# Reshaping a nanobody surface against a Ran GTPase-activating protein

The target is a Ran GTPase-activating protein from *Fuerstiella marisgermanici*; the stretch used here may be only one of its domains. The binder is a nanobody, a single antibody domain that meets its target through three loops, CDR1 to CDR3. Structures and binding effects alike are computed here, not measured by experiment.

Target sequence: MRWPWGEGGLNCVQAMPALEMLYLDNSQISDESFSEFAANCSSSNPKLSAVFLENCAITDASKAALLQLVQHPSMSKLRLTGTKISRAVFEELFAAAPELSFSYGIGGGAEE

Starting binder sequence: QVQLQESGGGLVQAGGSLRLSCAASGSTFDINAMGWYRQAPGKEREQVAGINILGTIDYADSVKGRFTISRDNDTVYLQMNSLKPEDTAVYYCAASEYYNLYREGDWAYWGQGTQVTVSS

Folding the sequences together gives this model.
């Protein structure tokens, strides 16, 4: 599912208990909206297994939210390529959940 | 797109050694893991070894102590020592955008394969 820019964050996801994959690629979600989603997703989205954040503007301020997300019982895949997450934060996430399928890096075709 | 080119396969006597190489080309910024799979005739493809850019390495139990995976940028190598006839297979290079080495579905890029034949 893709989110339009500027709509009231991710609150509508809470009404989607069957959600398995959340597509946020190229979105401008804030660290605050992402944190609110992460705090609720294990109860509201019990089947959620993949979150795609490619080229999203989330930063190291989302570290706690990301640590919550990787502990979701169904979580298996987290795409972080092209986000503003530092290498240090990524390495903490990988150490916390080495069994998850993480992507991380600058992103395809971009060199800046 | 990422393209993978294997080399180094061939025919070798049991107890011998081979070194496989696989070079990735194209848009390689998203390659975070590389590995080797093999498939013998009539058998399912199986992982032989994997390595990610953080230095995590995994081996199939059947090759531990005999095979060594290593990586230099976007080139992955497989040093195969003490080869046995049961190592005979087509060996495939694979690459992934993910750091996890253990989920076969994560390996999105595959080479054409190189034949390794170990004679008794």
């Amino acid at each position: 599912m893709r989110w339009p820019w500027g709509e009231g964050g991710l609150n509508c996801v809470q009404a989607m208990p069957a959600l398995e994959m959340l597509y946020l690629d190229n979105s401008q979600i804030s660290d605050e909206s992402f944190s609110e989603f992460a705090a609720n997703c294990s109860s509201s989205n019990p089947k959620l297994s993949a979150v795609f954040l490619e080229n999203c503007a989330i930063t190291d301020a989302s570290k706690a939210a990301l640590l919550q997300l990787v502990q979701h019982p169904s979580m298996s895949k987290l795409r972080l390529t092209g986000t503003k997450i530092s290498r240090a934060v990524f390495e903490e996430l990988f150490a916390a959940a080495p069994e998850l399928s993480f992507s991380y890096g600058i992103g395809g075709g971009a060199e800046e | 797109q990422v393209q993978l080119q294997e080399s180094g396969g061939g025919l070798v006597q049991a107890g011998g050694s081979l070194r496989l190489s696989c070079a990735a080309s194209g848009s390689t910024f998203d390659i975070n893991a590389m590995g080797w799979y093999r498939q013998a005739p009539g058998k399912e493809r199986e992982q032989v070894a994997g390595i990610n850019i953080l230095g995590t390495i995994d081996y199939a139990d059947s090759v531990k102590g005999r095979f060594t995976i290593s990586r230099d940028n976007d080139t992955v190598y497989l040093q195969m020592n003490s080869l046995k006839p049961e190592d005979t297979a087509v060996y495939y290079c694979a690459a992934s955008e993910y750091y996890n080495l253990y989920r076969e579905g994560d390996w999105a890029y595959w080479g054409q394969g190189t034949q390794v034949t170990v004679s008794s």

Residues are numbered sequentially along each chain as shown, not by an antibody scheme.

In the starting model, CDR3 does most of the touching. Binder Y98 lies against target K77, S101, F102 and S103, while binder Y99 sits among target F90, F94 and Y104. Around them, binder E97 pairs with target R79, D106 pairs with target K77, and N100 and R103 add polar contacts. From CDR2, L54 rests on target F94. From CDR1, D30 and N32 hydrogen-bond to the target's backbone.

Each design below changes the parent sequence, meaning the best binder so far.

## R103K

R103 sits in CDR3, where it packs against target S76 and hydrogen-bonds to target S101. The substitution keeps the positive charge but swaps a broad head group for a slimmer one.

The predicted change in binding for R103K is an increase, and K103 joins the parent sequence. In the model, K103 keeps the bond to S101 and adds hydrogen bonds to the backbone of target S76 and E99, though nearby N100 loses its packing on S101. Lysine's smaller head group may simply suit this polar spot better.

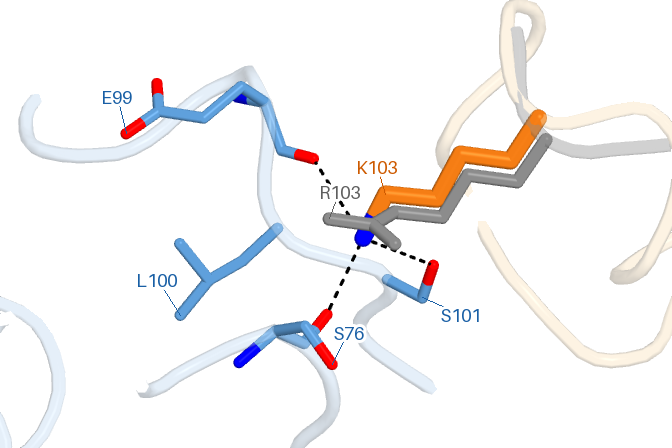
R103K in close-up, with the old side chain in gray, the new one in orange and the target's S76, E99, L100 and S101 in blue. Throughout, dashed lines are the polar contacts of just the one model drawn; the description keeps to bonds found in a majority of the models.

## N52F/T56F

Both positions are in CDR2, and each makes only slight contact with target F94. The two substitutions replace small polar side chains with large aromatic ones.

The binder with N52F/T56F should bind the target far less avidly than the parent sequence, by prediction, so neither change is kept. The model finds no arrangement it trusts, so there are no new contacts to read. Two added rings may be too bulky here, but the pair cannot show which one matters.

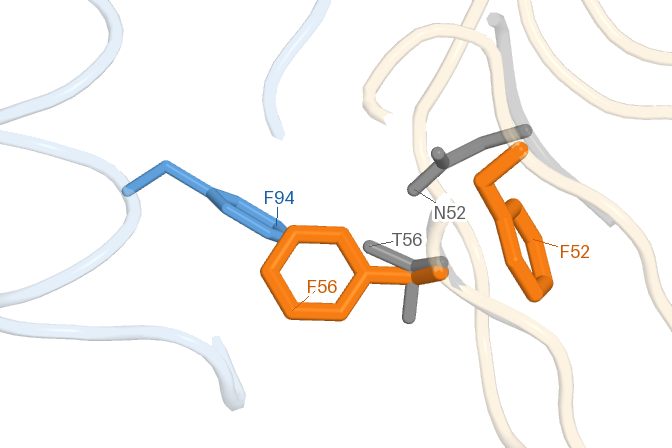
N52F and T56F laid onto the earlier design's pose, near the target's F94.

## Y98T

Y98, in CDR3, spreads its ring over target K77, S101, F102 and S103. Threonine is much smaller and has no ring.

With Y98T, predicted binding weakens greatly, and Y98 stays. The placement of the variant is too uncertain to describe contacts for T98. The likely loss is the broad aromatic surface, which threonine cannot supply.

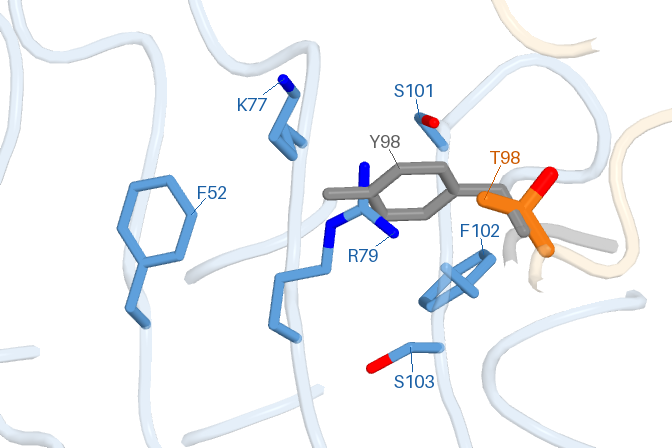
Y98T beside the target's K77, R79, S101, F102 and S103.

## D106T

D106, near the end of CDR3, forms a salt bridge with target K77 and a hydrogen bond with target S101. Threonine can still hydrogen-bond, but it carries no charge.

The predicted change in binding for D106T is a large decrease, so the parent sequence is unchanged. The modelled complex is not reliable enough to show what T106 touches. Losing the negative charge opposite K77 is a reasonable explanation.

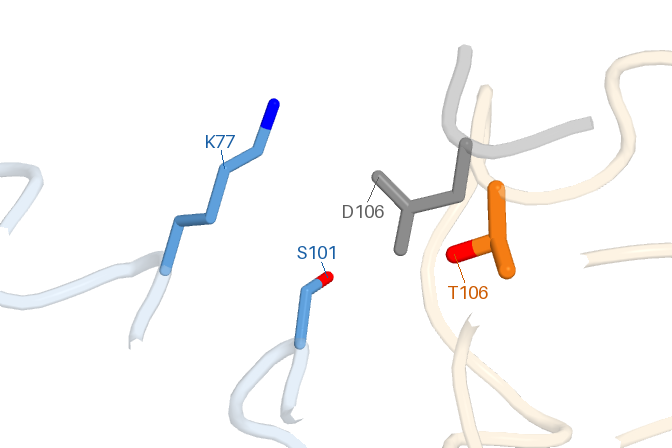
D106T beside the target's K77 and S101.

## N100W

In the current parent sequence, the side chain of CDR3's N100 hydrogen-bonds to the backbone of target P98 and E99. Tryptophan puts a large, mostly nonpolar ring system in its place.

The binder with N100W is expected to bind the target far less avidly than the parent sequence, and N100 is retained. No dependable position emerges for W100. Its bulk, and the loss of asparagine's polar amide group, probably both count against it.

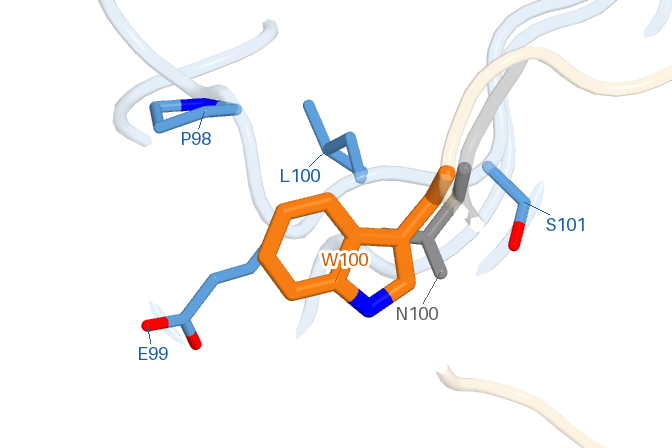
N100W beside the target's P98, E99, L100 and S101.

## I53K

I53 is in CDR2 and only grazes target R87. The substitution trades a greasy side chain for a long, positively charged one.

With I53K, predicted binding improves, and K53 joins K103 in the parent sequence. K53 now lies near target A110 and E111, though the contact is slight. Attraction between lysine and the acidic end of the target may help, but so light a touch makes this a tentative reading.

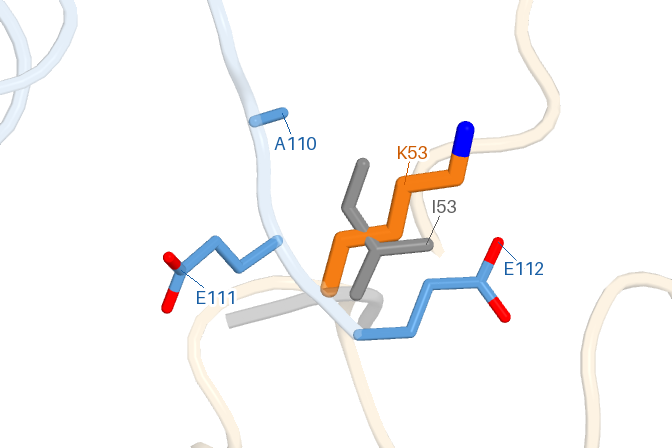
I53K near the target's A110, E111 and E112.

## Y99R

CDR3's Y99 packs among target F90, F94 and Y104, and its backbone hydrogen-bonds with the backbone of target F102. Arginine replaces the ring with a flexible, charged chain.

The predicted change in binding for Y99R is a large decrease, and Y99 remains. The model does not settle on a credible fit, so the fate of the old contacts is unknown. A charged side chain is probably a poor substitute for a ring in such aromatic surroundings.

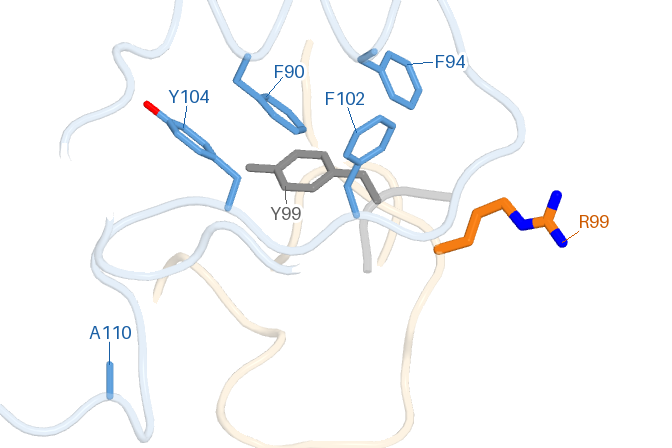
Y99R beside the target's F90, F94, F102 and Y104.

## L54I

L54, in CDR2, packs on target F90, E91 and F94. Isoleucine has the same number of atoms and is just as greasy, but it branches closer to the backbone.

The binder with L54I should bind the target about as avidly as the parent sequence, by prediction, and L54 is kept. I54 still packs on E91 and F94 but no longer on F90. Similar size and greasiness probably explain the similar result.

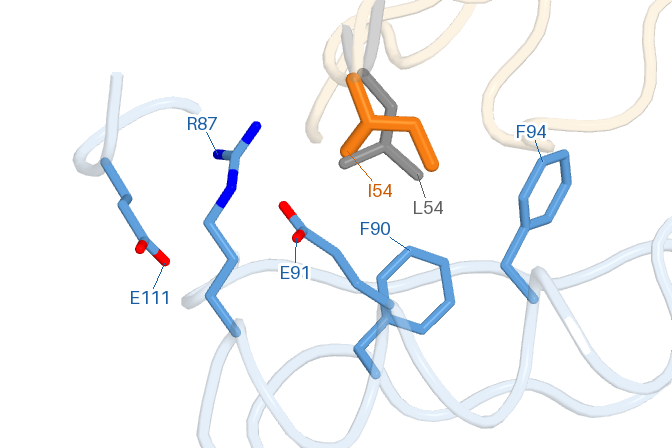
L54I beside the target's R87, F90, E91 and F94.

## L54A

The same leucine, still packed on target F90, E91 and F94, is now cut back to a single methyl group.

With L54A, predicted binding weakens, and the parent sequence stands. A54 has no lasting contact with the target. Binder Y98 gains a hydrogen bond to target R79, but this does not make up the difference. The short side chain probably leaves too little greasy surface against the two phenylalanines.

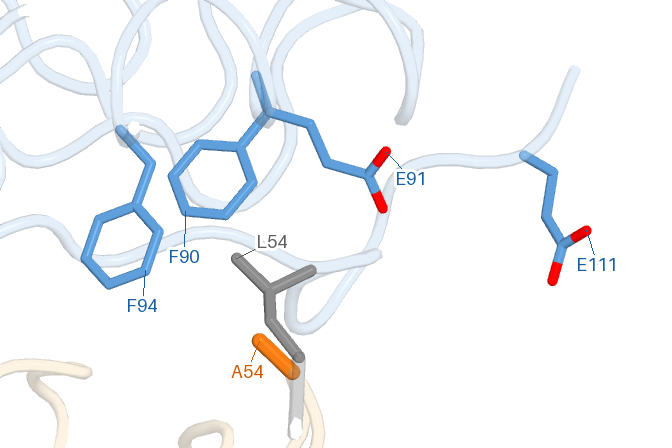
L54A beside the target's F90, E91 and F94.

## D30A

In the current parent sequence, CDR1's D30 packs on target G105 and hydrogen-bonds to the backbone of target I106. Alanine removes both the charge and the bonding group.

The predicted change in binding for D30A is essentially none, so D30 is left in place. A30 keeps no steady contact, while neighboring binder F29 now packs on target G108. The aspartate's contacts seem to contribute little overall.

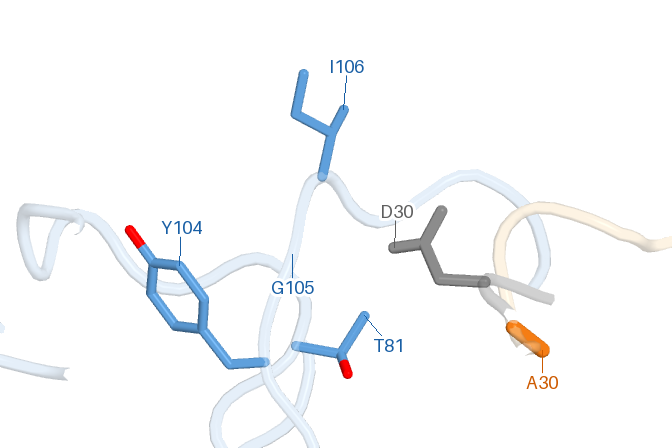
D30A beside the target's T81, Y104, G105 and I106.

## Y98E/N100D

Two CDR3 positions change together. Y98 packs on target K77, S101, F102 and S103, and N100 hydrogen-bonds to the backbone of target P98 and E99. Both substitutions bring in negative charge.

The binder with Y98E/N100D is predicted to bind the target far less avidly than the parent sequence, and neither change is adopted. The model offers no trustworthy view of E98 or D100. Loss of the tyrosine ring and added negative charge near target E99 are both plausible causes, which this pair cannot separate.

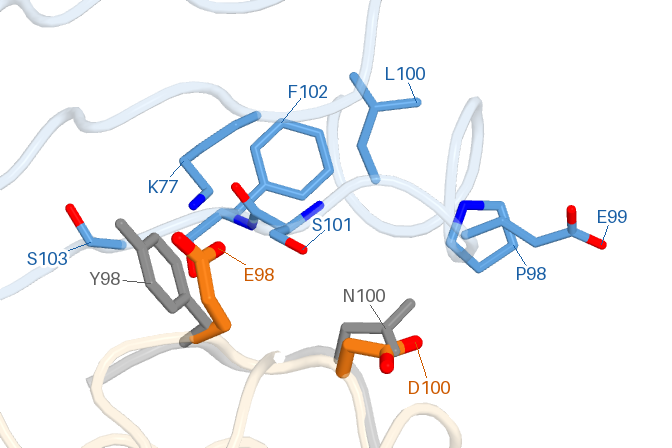
Y98E and N100D laid onto the earlier design's pose, near the target's K77, E99, S101 and F102.

## T56V/Y98A

CDR2's T56 lies at the edge of contact with target F94, while Y98 keeps its broad packing on target K77, S101, F102 and S103. Here T56 becomes greasier and Y98 loses its ring.

With T56V/Y98A, predicted binding weakens greatly, and both original residues stay. Neither new side chain can be placed with confidence. The missing ring at 98 is the likelier cause, given how much more Y98 touched, but T56V was not tested alone.

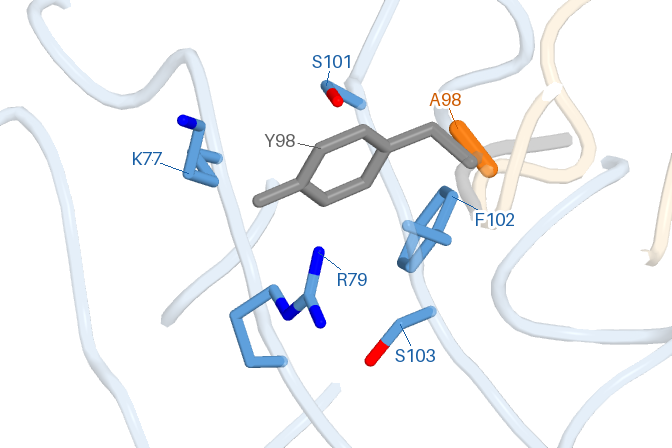
Y98A, one of the paired substitutions, beside the target's K77, R79, S101, F102 and S103.

## L54G

L54 again starts out packed on target F90, E91 and F94. Glycine removes the side chain altogether.

The predicted change in binding for L54G is a large decrease, so the leucine stays. G54 makes no steady contact, and binder Y99 also loses its packing on target Y104. Binder Y98 gains a hydrogen bond to target R79, as it did with L54A, again without rescuing the design. The missing greasy side chain is the simplest explanation.

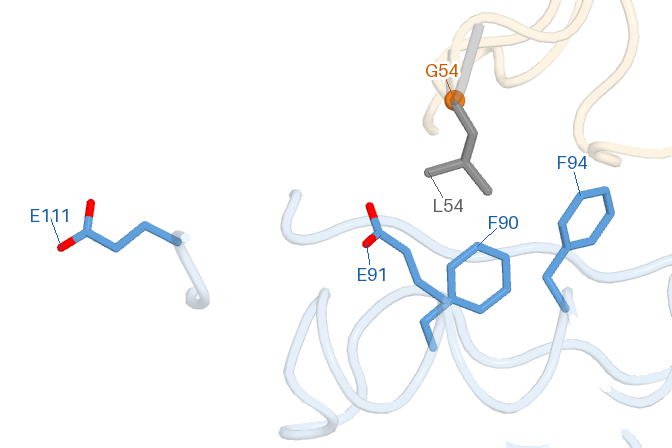
L54G beside the target's F90, E91 and F94.

## F29S/Y102I

F29, in CDR1, and Y102, in CDR3, have no steady contact with the target. One becomes small and polar, the other greasy but no longer aromatic.

The binder with F29S/Y102I should bind the target more avidly than the parent sequence, by prediction, and both substitutions join K103 and K53. S29 and I102 do not touch the target steadily either. Binder Y98 gains a hydrogen bond to target R79, but the same bond appeared in weaker designs, so the contacts do not really explain the gain. Nor can it be credited to either substitution alone.

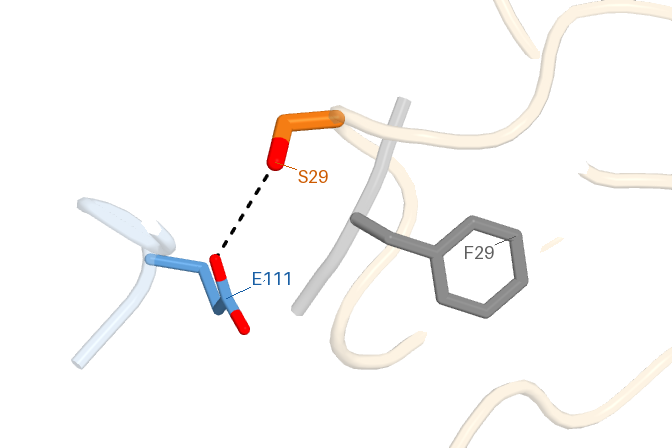
F29S, with the old binder laid onto the new pose, near the target's E111.

## L54F/D106H

L54 packs on target F90, E91 and F94. D106 now hydrogen-bonds to target S101, without the earlier salt bridge to K77. The substitutions put a larger ring at 54 and replace the acid at 106 with histidine.

With L54F/D106H, predicted binding weakens greatly, and the parent sequence is unchanged. The model cannot say with any certainty where F54 or H106 goes. Loss of the acid may matter, as may the bulkier ring, and the pairing leaves their shares unknown.

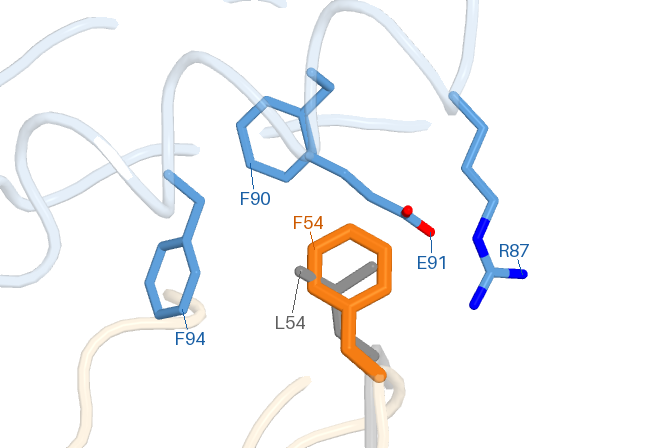
L54F, one of the paired substitutions, beside the target's R87, F90, E91 and F94.

## Y98G

Y98 now packs on target K77, R79, S101, F102 and S103 and hydrogen-bonds to R79. Glycine takes away its whole side chain.

The predicted change in binding for Y98G is a large decrease, and Y98 is kept. The resulting model is too unsure to assign contacts. With no side chain at 98, the aromatic packing has no replacement.

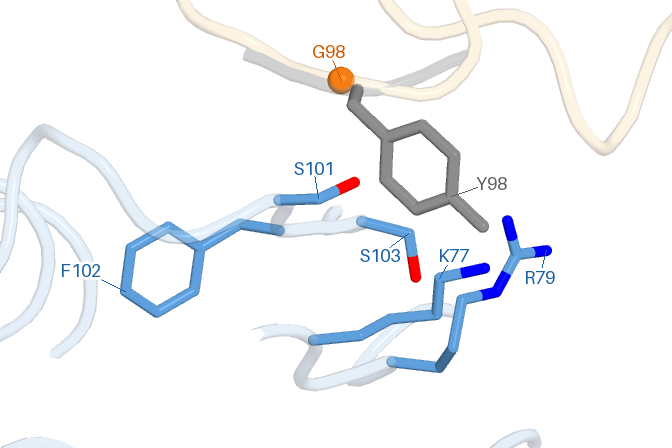
Y98G beside the target's K77, R79, S101, F102 and S103.

## D30G

D30 now only brushes target T81 and G107. Glycine removes its charged side chain.

The binder with D30G is expected to bind the target about as avidly as the parent sequence, which remains as it was. G30 makes no steady contact. Since the aspartate was touching so little, its removal probably costs little.

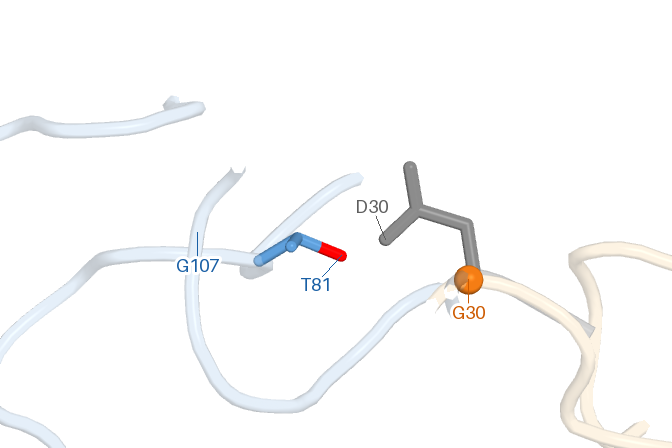
D30G beside the target's T81 and G107.

## The best design

The best design carries R103K, I53K, F29S and Y102I. Its predicted gain over the starting binder is large, though confidence in the modelled interface is only moderate.

Best binder sequence: QVQLQESGGGLVQAGGSLRLSCAASGSTSDINAMGWYRQAPGKEREQVAGINKLGTIDYADSVKGRFTISRDNDTVYLQMNSLKPEDTAVYYCAASEYYNLIKEGDWAYWGQGTQVTVSS

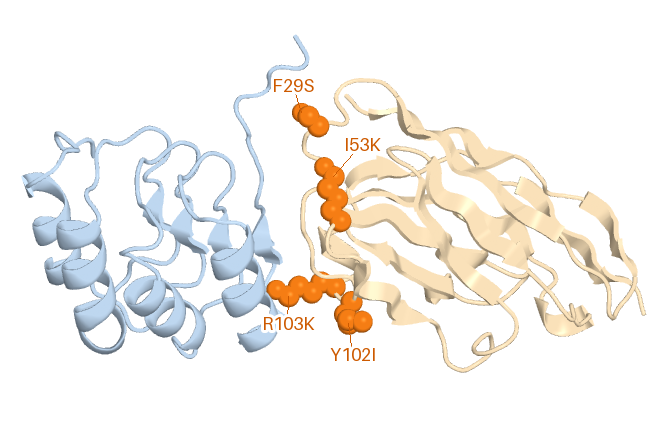
The whole complex, with the target in pale blue, the binder in pale orange and the side chains that differ from the start as orange spheres.

## What this target wants from a binder

The predictions favor a CDR3 centered on two tyrosines. Y98 covers target K77, R79, S101, F102 and S103, and every replacement tried there came with a large predicted loss, although two were tested alongside other changes. Y99 fills an aromatic area formed by target F90, F94 and Y104, where arginine fared badly.

Around the tyrosines, the predictions favor polar and charged partners. N100 suits the backbone at target P98 and E99, and tryptophan does not replace it. An acid at 106 suits the area around target K77 and S101: threonine alone did poorly, while histidine was tried only with L54F. At 103, lysine is preferred to arginine. E97 pairs with target R79 but was never varied, so its importance is untested.

In CDR2, position 54 wants a mid-sized greasy side chain against target F90 and F94. Leucine and isoleucine look equivalent, alanine is worse and glycine much worse. Phenylalanine remains unresolved because it was tried only with D106H. Lysine at 53 is favored, perhaps because of the target's acidic end. Paired aromatics at 52 and 56 are best avoided.

D30 appears free to change, at least to alanine or glycine. The F29S/Y102I pair shows that substitutions without steady target contacts can still raise predicted binding, for reasons the contacts leave open.